Interviewer: The target is a Fis family transcriptional regulator from Gammaproteobacteria.

Target sequence: MKKSEKKINNQLLKALTEACEASLERFDGFVWLTHFVNYSHFPDSLSVVCIFDTNRQLDNLRHSDNAGSMAQLIKQTLSAQGIEIKDINKHIRFDTEEACKKENAGKWNLRFNQRSAYH

Starting nanobody, numbered sequentially: EVQLVESGGGLVKPGGSLRLSCAASGFTFSTYIMAWFRQAPGKEREFVSAIYLRGRTQYADSVKGRFTISRDNAKNSLYLQMNSLRAEDTAVYYCAAMAPVGAGGEYEYWGQGTLVTVSS

The two are predicted to dock like this:
């Protein structure tokens, strides 16, 4: 990994760790998040996948404007690390442990590899 | 140096109970998602249970109602209480840890395992 890619990776992890910690406090059912990036097309390639426990908890997020609040939180933490994302909503995906359990036997690596939209 | 060390495995008769422990060191235990996996001879490793940072838990359908995962962040320890054990629970049980950010769904740290044998 090149020095510039390592710096970007460290900035991403710091920002998303802050976003994760805040999200654990603020959004019912949120449990973890991860990201995917192609450094050759950064920042446009950045994908942040936010994982909730149940489908109902995710549906509640979507019906309460809290998805927009979570997106703005992520944008703000990225900006604090010098990463400016023009349209954050194009970079955020949601999924659930319930769906992964039902569809992929709980195997997240399989689910992420099968769903190109997360990359 | 990260270490996850399982203990508490052994031979138990059907219907019996065992409590597994996992002692963790070398990372900030309280900031990791912790899980138990198991692998029976000739089978793929399978998910058993997980406990998240804020205490939510998840169980494989095959163990729900019989197994209870817990953690003690002050002692850097993960536990699995296994009740109503069956022959199909026979496996090597692994402790595993996943960061809640950037892991891509991959468990980063693994123990060496502890053998549980359920037999008459």
């Amino acid at each position: 990994m090149k020095k510039s890619e390592k710096k970007i990776n460290n900035q991403l992890l710091k920002a998303l760790t802050e976003a994760c910690e805040a999200s654990l406090e603020r959004f019912d059912g949120f449990v973890w998040l991860t990201h995917f990036v192609n450094y050759s097309h950064f920042p446009d390639s950045l994908s942040v996948v936010c994982i909730f426990d149940t489908n109902r908890q995710l549906d509640n997020l979507r019906h309460s404007d809290n998805a927009g609040s979570m997106a703005q939180l992520i944008k703000q933490t990225l900006s604090a690390q010098g990463i400016e994302i023009k349209d954050i909503n194009k970079h955020i995906r949601f999924d659930t442990e319930e769906a992964c359990k039902k569809e992929n036997a709980g195997k997240w690596n399989l689910r992420f590899n099968q769903r190109s939209a997360y990359h | 140096e990260v270490q996850l060390v399982e203990s508490g495995g052994g031979l138990v008769k059907p219907g019996g109970s065992l409590r597994l422990s996992c002692a963790a060191s070398g990372f900030t235990f309280s900031t990791y998602i912790m899980a138990w996996f198991r692998q029976a001879p000739g089978k793929e490793r399978e998910f058993v249970s997980a406990i998240y940072l804020r205490g939510r838990t998840q169980y494989a359908d095959s163990v729900k109602g019989r197994f209870t995962i817990s953690r003690d962040n002050a002692k850097n320890s993960l536990y699995l209480q296994m009740n109503s054990l069956r022959a199909e629970d026979t496996a090597v049980y692994y402790c595993a840890a996943m960061a809640p950010v950037g892991a891509g769904g991959e468990y980063e740290y693994w123990g060496q395992g502890t053998l549980v044998t359920v037999s008459s």

Designer: The structures and the shifts in binding are all computed predictions, not measurements.

Interviewer: The first candidate is Tyr52Phe/Leu53Ile/Met98Arg. In the binder's CDR2 loop, Tyr52 rests on target Val31 and Glu97, hydrogen bonding to the latter, and Leu53 meets target Leu24. In CDR3, Met98 lies against target Trp32. What happens?

Designer: Predicted binding is stronger, and this becomes the working design. Arg98 stays on target Trp32 and adds a salt bridge to target Glu97. Phe52 gives up the hydrogen bond but also reaches that tryptophan, while Ile53 only grazes the leucine. The charge pair may outweigh the lost bond, though no change is isolated.

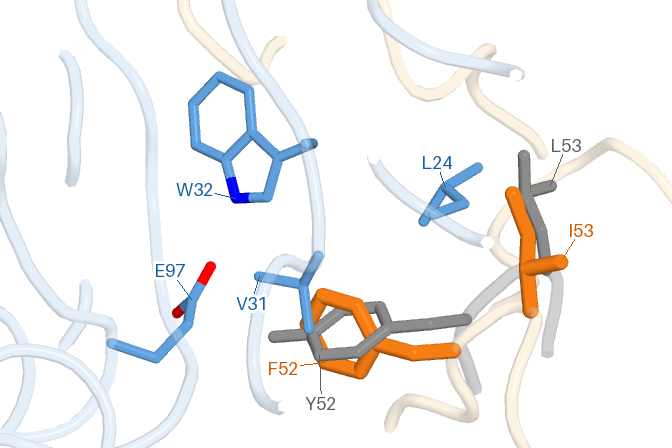
Tyr52Phe/Leu53Ile, with old side chains gray, new ones orange, and target Leu24, Val31, Trp32 and Glu97 blue. In every panel, a dashed line is a polar contact in that particular model; the text goes by what most predictions agree on, which may be fewer bonds.

Interviewer: What about Arg98Lys/Ala103Ser/Gly105Trp/Glu106Ile, all in CDR3? Arg98 holds target Trp32 and Glu97, Ala103 and Gly105 skim target Thr34 and Trp32 respectively, and Glu106 touches target Asn109.

Designer: Predicted binding is much weaker, with no reliable placement of the binder. Lysine keeps the charge but lacks arginine's flat end, and tryptophan may crowd the loop.

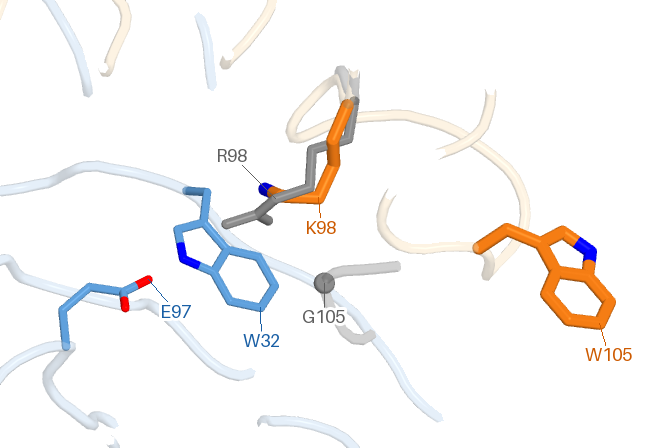
Gly105Trp/Arg98Lys overlaid on the earlier pose, beside target Trp32 and Glu97.

Interviewer: Next is Phe52Tyr/Gly102Ser/Ala103Ser/Glu106Thr. Phe52 contacts target Val31, Trp32 and Glu97, and Gly102 shares a backbone hydrogen bond with target Leu33. The other two sit by target Thr34 and Asn109.

Designer: This gives far weaker predicted binding. Tyr52 regains its bond to target Glu97 and Ser102 adds one to target Thr34, but Thr106 loses contact. Binder residues 33, 52 and 100 all come off target Trp32, which plausibly costs more than the hydrogen bonds return.

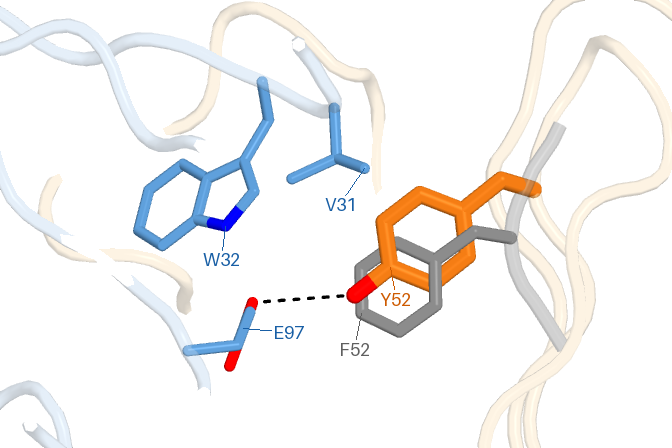
Phe52Tyr with target Val31, Trp32 and Glu97.

Interviewer: How does Arg98Tyr/Gly102Asp fare? It replaces the arginine on target Trp32 and Glu97 and the glycine bonded to target Leu33.

Designer: Binding is predicted to be much weaker, and the pose is uncertain. Tyrosine cannot form the salt bridge, and aspartate may be hard to accommodate so near the target's strand.

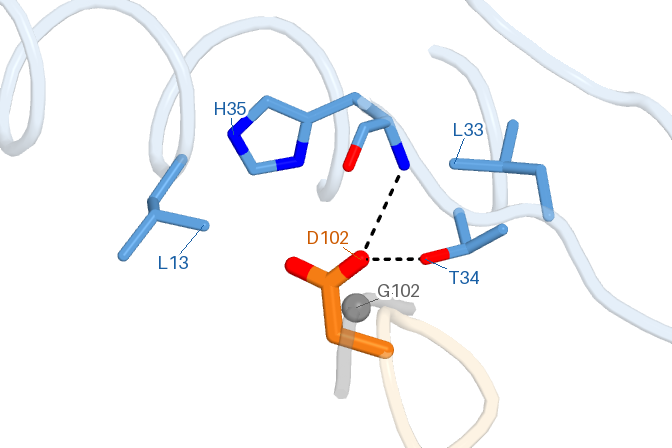
Gly102Asp near target Leu13, Leu33, Thr34 and His35.

Interviewer: And Arg54Tyr/Arg56Lys/Gly104Leu/Gly105Leu? In CDR2, Arg54 bonds to the backbone of target Leu24, and Arg56 forms a salt bridge with target Asp53. Gly104 has a backbone hydrogen bond to target Thr34, and Gly105 brushes target Trp32.

Designer: Predicted binding is far weaker, leaving no trustworthy contacts to read. Perhaps two leucines prevent a bend that the glycines allow.

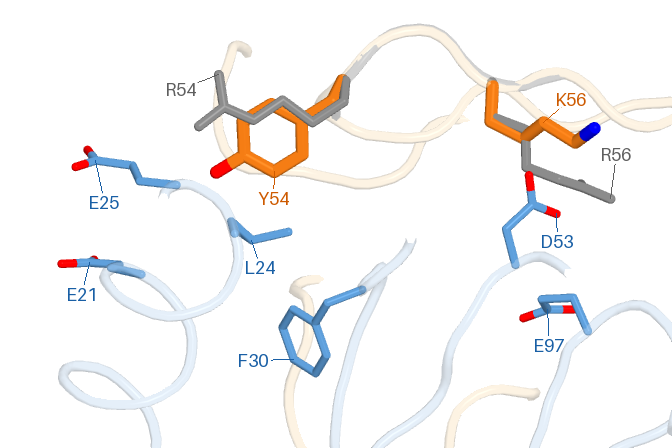
Arg54Tyr/Arg56Lys overlaid on the earlier pose, with target Glu21, Leu24, Glu25, Phe30, Asp53 and Glu97.

Interviewer: Consider Phe52His/Arg54Asp/Gln58Lys/Glu106Gln. Phe52 sits among target Val31, Trp32 and Glu97. Arg54 and Gln58, also in CDR2, bond to target Leu24 and Glu97 respectively, while Glu106 meets target Asn109.

Designer: Much weaker binding is predicted, without a dependable pose. Histidine may suit the nonpolar patch less well, and Asp54 could be repelled by nearby target Glu25.

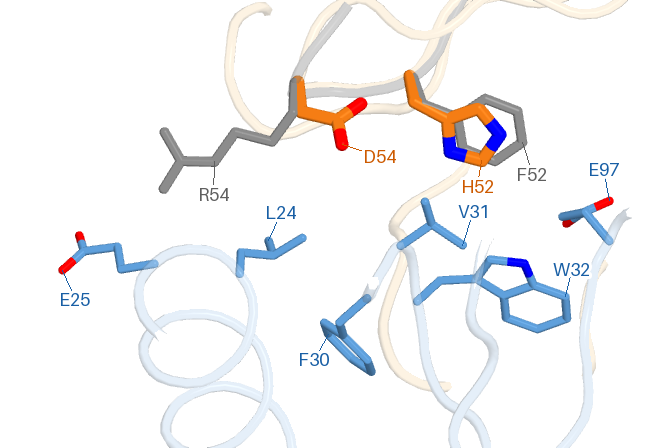
Phe52His/Arg54Asp overlaid on the earlier pose, with target Leu24, Glu25, Phe30, Val31, Trp32 and Glu97.

Interviewer: Gln58Tyr/Glu106Thr alters just the glutamine bonded to target Glu97 and the glutamate against target Asn109. What follows?

Designer: Predicted binding is far weaker. Tyr58 settles against target Val31 and Glu97, but Thr106 has no lasting partner. Binder Ile33, Phe52 and Val101 also lose target Trp32, Glu97 and Cys20 respectively, suggesting that the new packing comes with a shift across the interface.

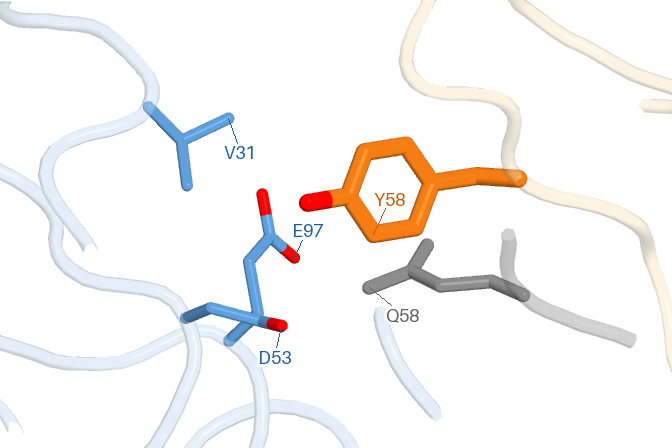
Gln58Tyr beside target Val31, Asp53 and Glu97.

Interviewer: What does Arg54Trp/Gly104Leu do? The old residues hydrogen bond to target Leu24 and Thr34 respectively.

Designer: It makes predicted binding much weaker, and the binder's position is unresolved. Both candidates containing Gly104Leu fare badly, but both also replace Arg54, so either position could be responsible.

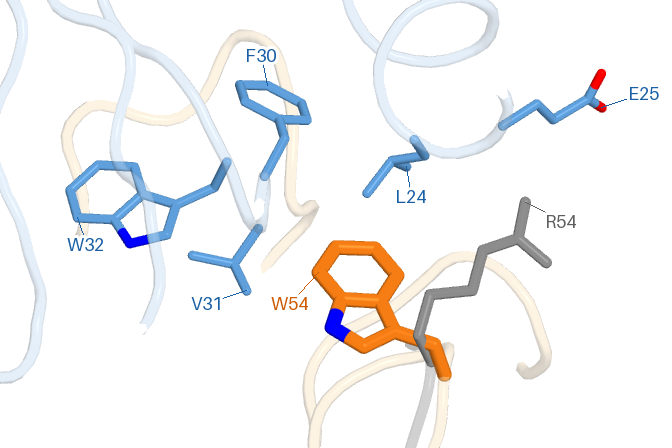
Arg54Trp overlaid on the earlier pose, with target Leu24, Glu25, Phe30, Val31 and Trp32.

Interviewer: Then comes Ile33Trp/Arg54Ile. Ile33, in CDR1, leans on target Trp32, and Arg54 bonds to target Leu24.

Designer: Predicted binding is again far weaker, with no convincing arrangement. A bulky ring may not fit beside the target's tryptophan, and isoleucine's side chain cannot donate arginine's hydrogen bond.

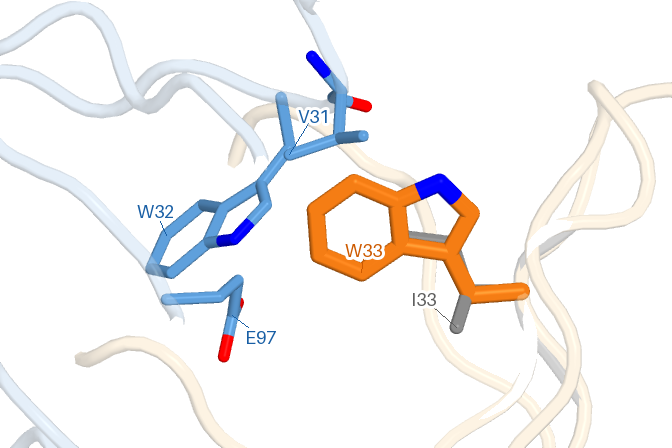
Ile33Trp overlaid on the earlier pose, near target Val31, Trp32 and Glu97.

Interviewer: How about Pro100Leu/Glu106Tyr? Pro100, in CDR3, nestles against target Cys20 and Trp32 and pairs with the backbone of target Leu33. Glu106 touches target Asn109.

Designer: The prediction is much weaker binding. Leu100 keeps the packing, but binder residues 100 and 102 both lose their backbone bonds to target Leu33, and Tyr106 makes no stable contact. Proline's rigidity may help align the loop with the target's strand.

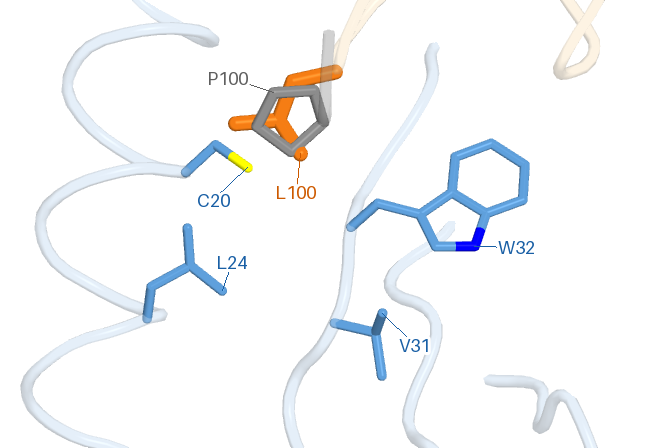
Pro100Leu with target Cys20, Leu24, Val31 and Trp32.

Interviewer: Next is Arg56Asn/Val101Met. Arg56 pairs its charge with target Asp53, and Val101, in CDR3, sits among target Leu16, Thr17, Cys20 and Leu33.

Designer: Predicted binding is stronger, so both changes enter the working design. Met101 keeps valine's contacts and extends to target Leu13, while Pro100 gains target Leu24. Asn56 hydrogen bonds to target Asp53, and Gln58 moves its bond there from target Glu97. The longer, flexible methionine probably fills the nonpolar pocket between helix and strand more fully, though either change could supply the gain.

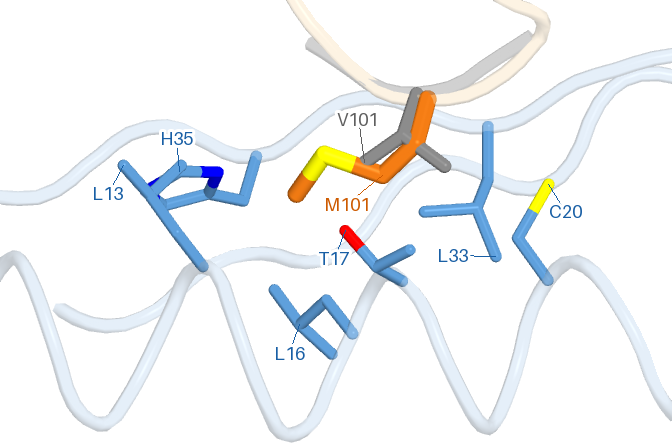
Val101Met among target Leu13, Leu16, Thr17, Cys20, Leu33 and His35.

Interviewer: And Thr31Ser/Gly55Asp/Gln58His/Gly102Ser? Thr31 in CDR1 and Gly55 in CDR2 have no consistent partners. Gln58 bonds to target Asp53 and rests on target Glu97, and Gly102 pairs with target Leu33.

Designer: Stronger binding is predicted, and the working design takes all four. Ser31 and Asp55 stay out of contact, and His58 keeps only the bond to target Asp53. Ser102 preserves the pairing and adds a backbone hydrogen bond to target Thr34, while Met101 gains target His35. A closer fit along the strand may explain it. Gly102Ser also appears in an earlier, much weaker-predicted candidate, so the accompanying changes seem to matter.

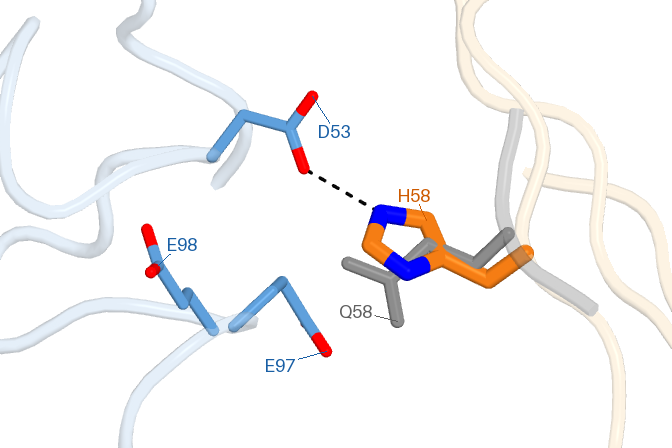
Gln58His beside target Asp53, Glu97 and Glu98.

Interviewer: What happens with Arg98Tyr/Ser102Ile? Arg98 engages target Trp32 and Glu97, and Ser102 bonds to target Leu33 and Thr34.

Designer: Predicted binding becomes far weaker, with no credible pose. Tyrosine again removes the positive charge, and branched isoleucine may obstruct the backbone pairing.

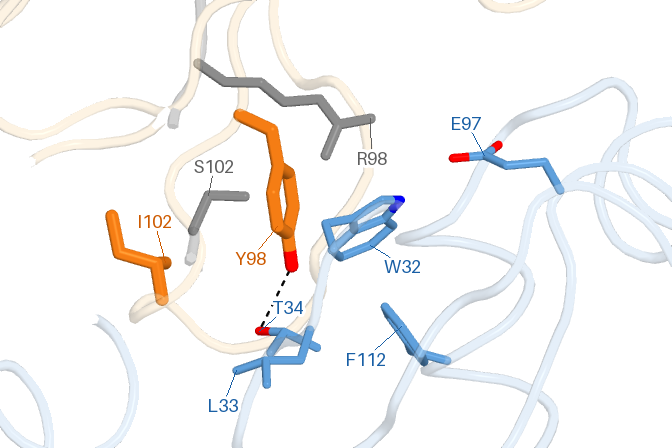
Arg98Tyr/Ser102Ile with target Trp32, Leu33, Thr34, Glu97 and Phe112.

Interviewer: Arg98Glu/Gly105Ala replaces that same arginine, along with the glycine lightly touching target Trp32. How does it compare?

Designer: Its predicted binding is much weaker, and its placement is unclear. Glu98 would face target Glu97, likely turning attraction into repulsion, although the alanine may contribute.

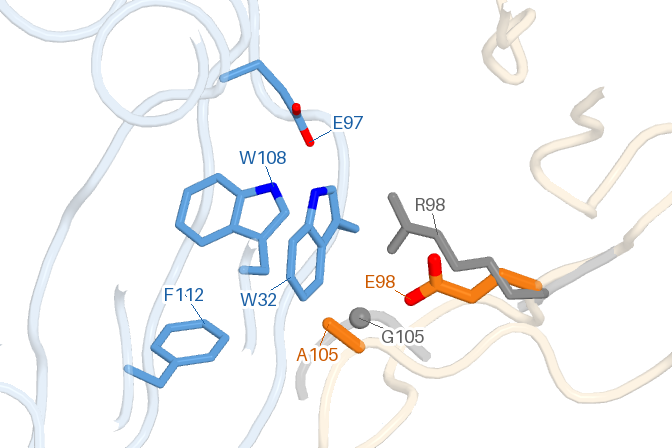
Gly105Ala/Arg98Glu overlaid on the earlier pose, with target Trp32, Glu97, Trp108 and Phe112.

Interviewer: What of Arg54Thr/Gly104Asp, where the old residues hydrogen bond to target Leu24 and Thr34?

Designer: Far weaker binding is predicted. Both bonds give way to glancing contacts, Thr54 with target Leu24, Phe30 and Val31, and Asp104 with target Trp32, Trp108, Asn109 and Phe112. Binder Ser102 and Ala103 gain contacts on the strand, but Ile33 loses target Trp32 and Met101 loses target His35. A carboxylate may be poorly suited to such aromatic surroundings.

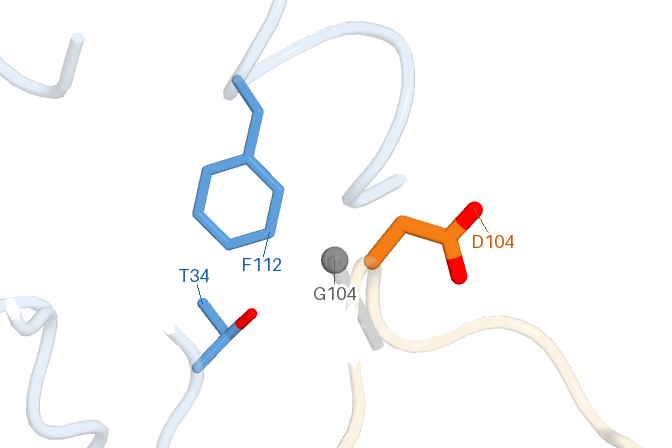
Gly104Asp near target Thr34 and Phe112.

Interviewer: Consider Pro100Tyr/Ser102Thr/Gly105Glu. Pro100 lies against target Cys20, Leu24 and Trp32 and bonds to target Leu33. Ser102 bonds to target Leu33 and Thr34, and Gly105 grazes target Trp32.

Designer: Predicted binding is much weaker, and no reliable pose shows why. All three residues grow, possibly beyond what this closely fitted loop can hold.

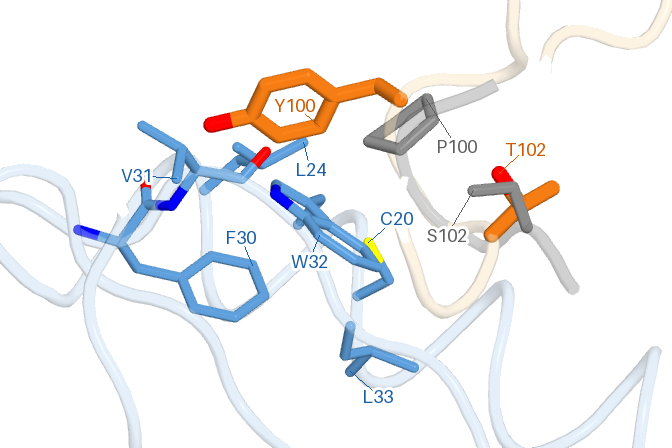
Pro100Tyr/Ser102Thr overlaid on the earlier pose, with target Cys20, Leu24, Phe30, Val31, Trp32 and Leu33.

Interviewer: And Asn56Gly/Pro100Gly? That replaces the same proline and the asparagine bonded to target Asp53.

Designer: Predicted binding comes out far weaker. Gly56 loses contact, Gly100 keeps the backbone bond but none of the packing, and Met101 slips off target Cys20. The missing side chains and added flexibility probably both cost something.

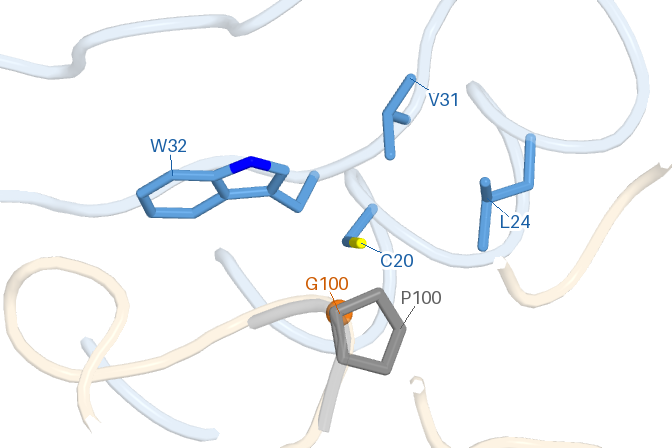
Pro100Gly with target Cys20, Leu24, Val31 and Trp32.

Interviewer: Which design is best overall?

Designer: The working design carrying Thr31Ser/Tyr52Phe/Leu53Ile/Gly55Asp/Arg56Asn/Gln58His/Met98Arg/Val101Met/Gly102Ser. Its predicted binding is far stronger than the starting nanobody's, and its interface is modelled with confidence.

Its sequence: EVQLVESGGGLVKPGGSLRLSCAASGFTFSSYIMAWFRQAPGKEREFVSAIFIRDNTHYADSVKGRFTISRDNAKNSLYLQMNSLRAEDTAVYYCAARAPMSAGGEYEYWGQGTLVTVSS

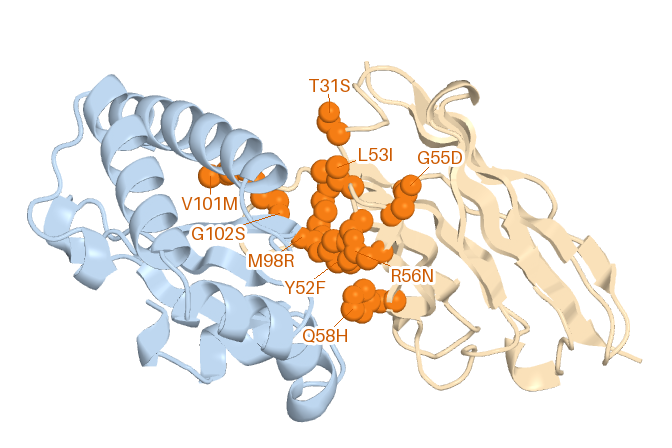
The whole complex, with the target pale blue, the binder pale orange and the side chains that differ from the start as orange spheres.

Interviewer: What does this target want from a binder?

Designer: The predictions favor a CDR3 that follows the target's strand at Leu33 and Thr34, using backbone hydrogen bonds from binder positions 100, 102 and 104. They prefer rigid proline at 100, a small residue such as serine at 102, and glycine at 104 and 105. At binder position 101, a long nonpolar side chain like methionine suits the pocket beside the target's helix.

Around target Val31, Trp32 and Glu97, they favor nonpolar binder Ile33 and Phe52, with Arg98 supplying both packing and a positive charge. Polar binder residues complete the interface: Arg54 bonds to target Leu24, Asn56 and His58 to target Asp53, and Tyr59 and framework Asp61 to target Lys101.

Because the changes come in groups, each preference is an inference. Still, the predictions argue against replacing binder Arg54, Arg98 or Pro100, adding bulk or negative charge at the small CDR3 positions, and gaining a contact at the expense of packing around target Trp32.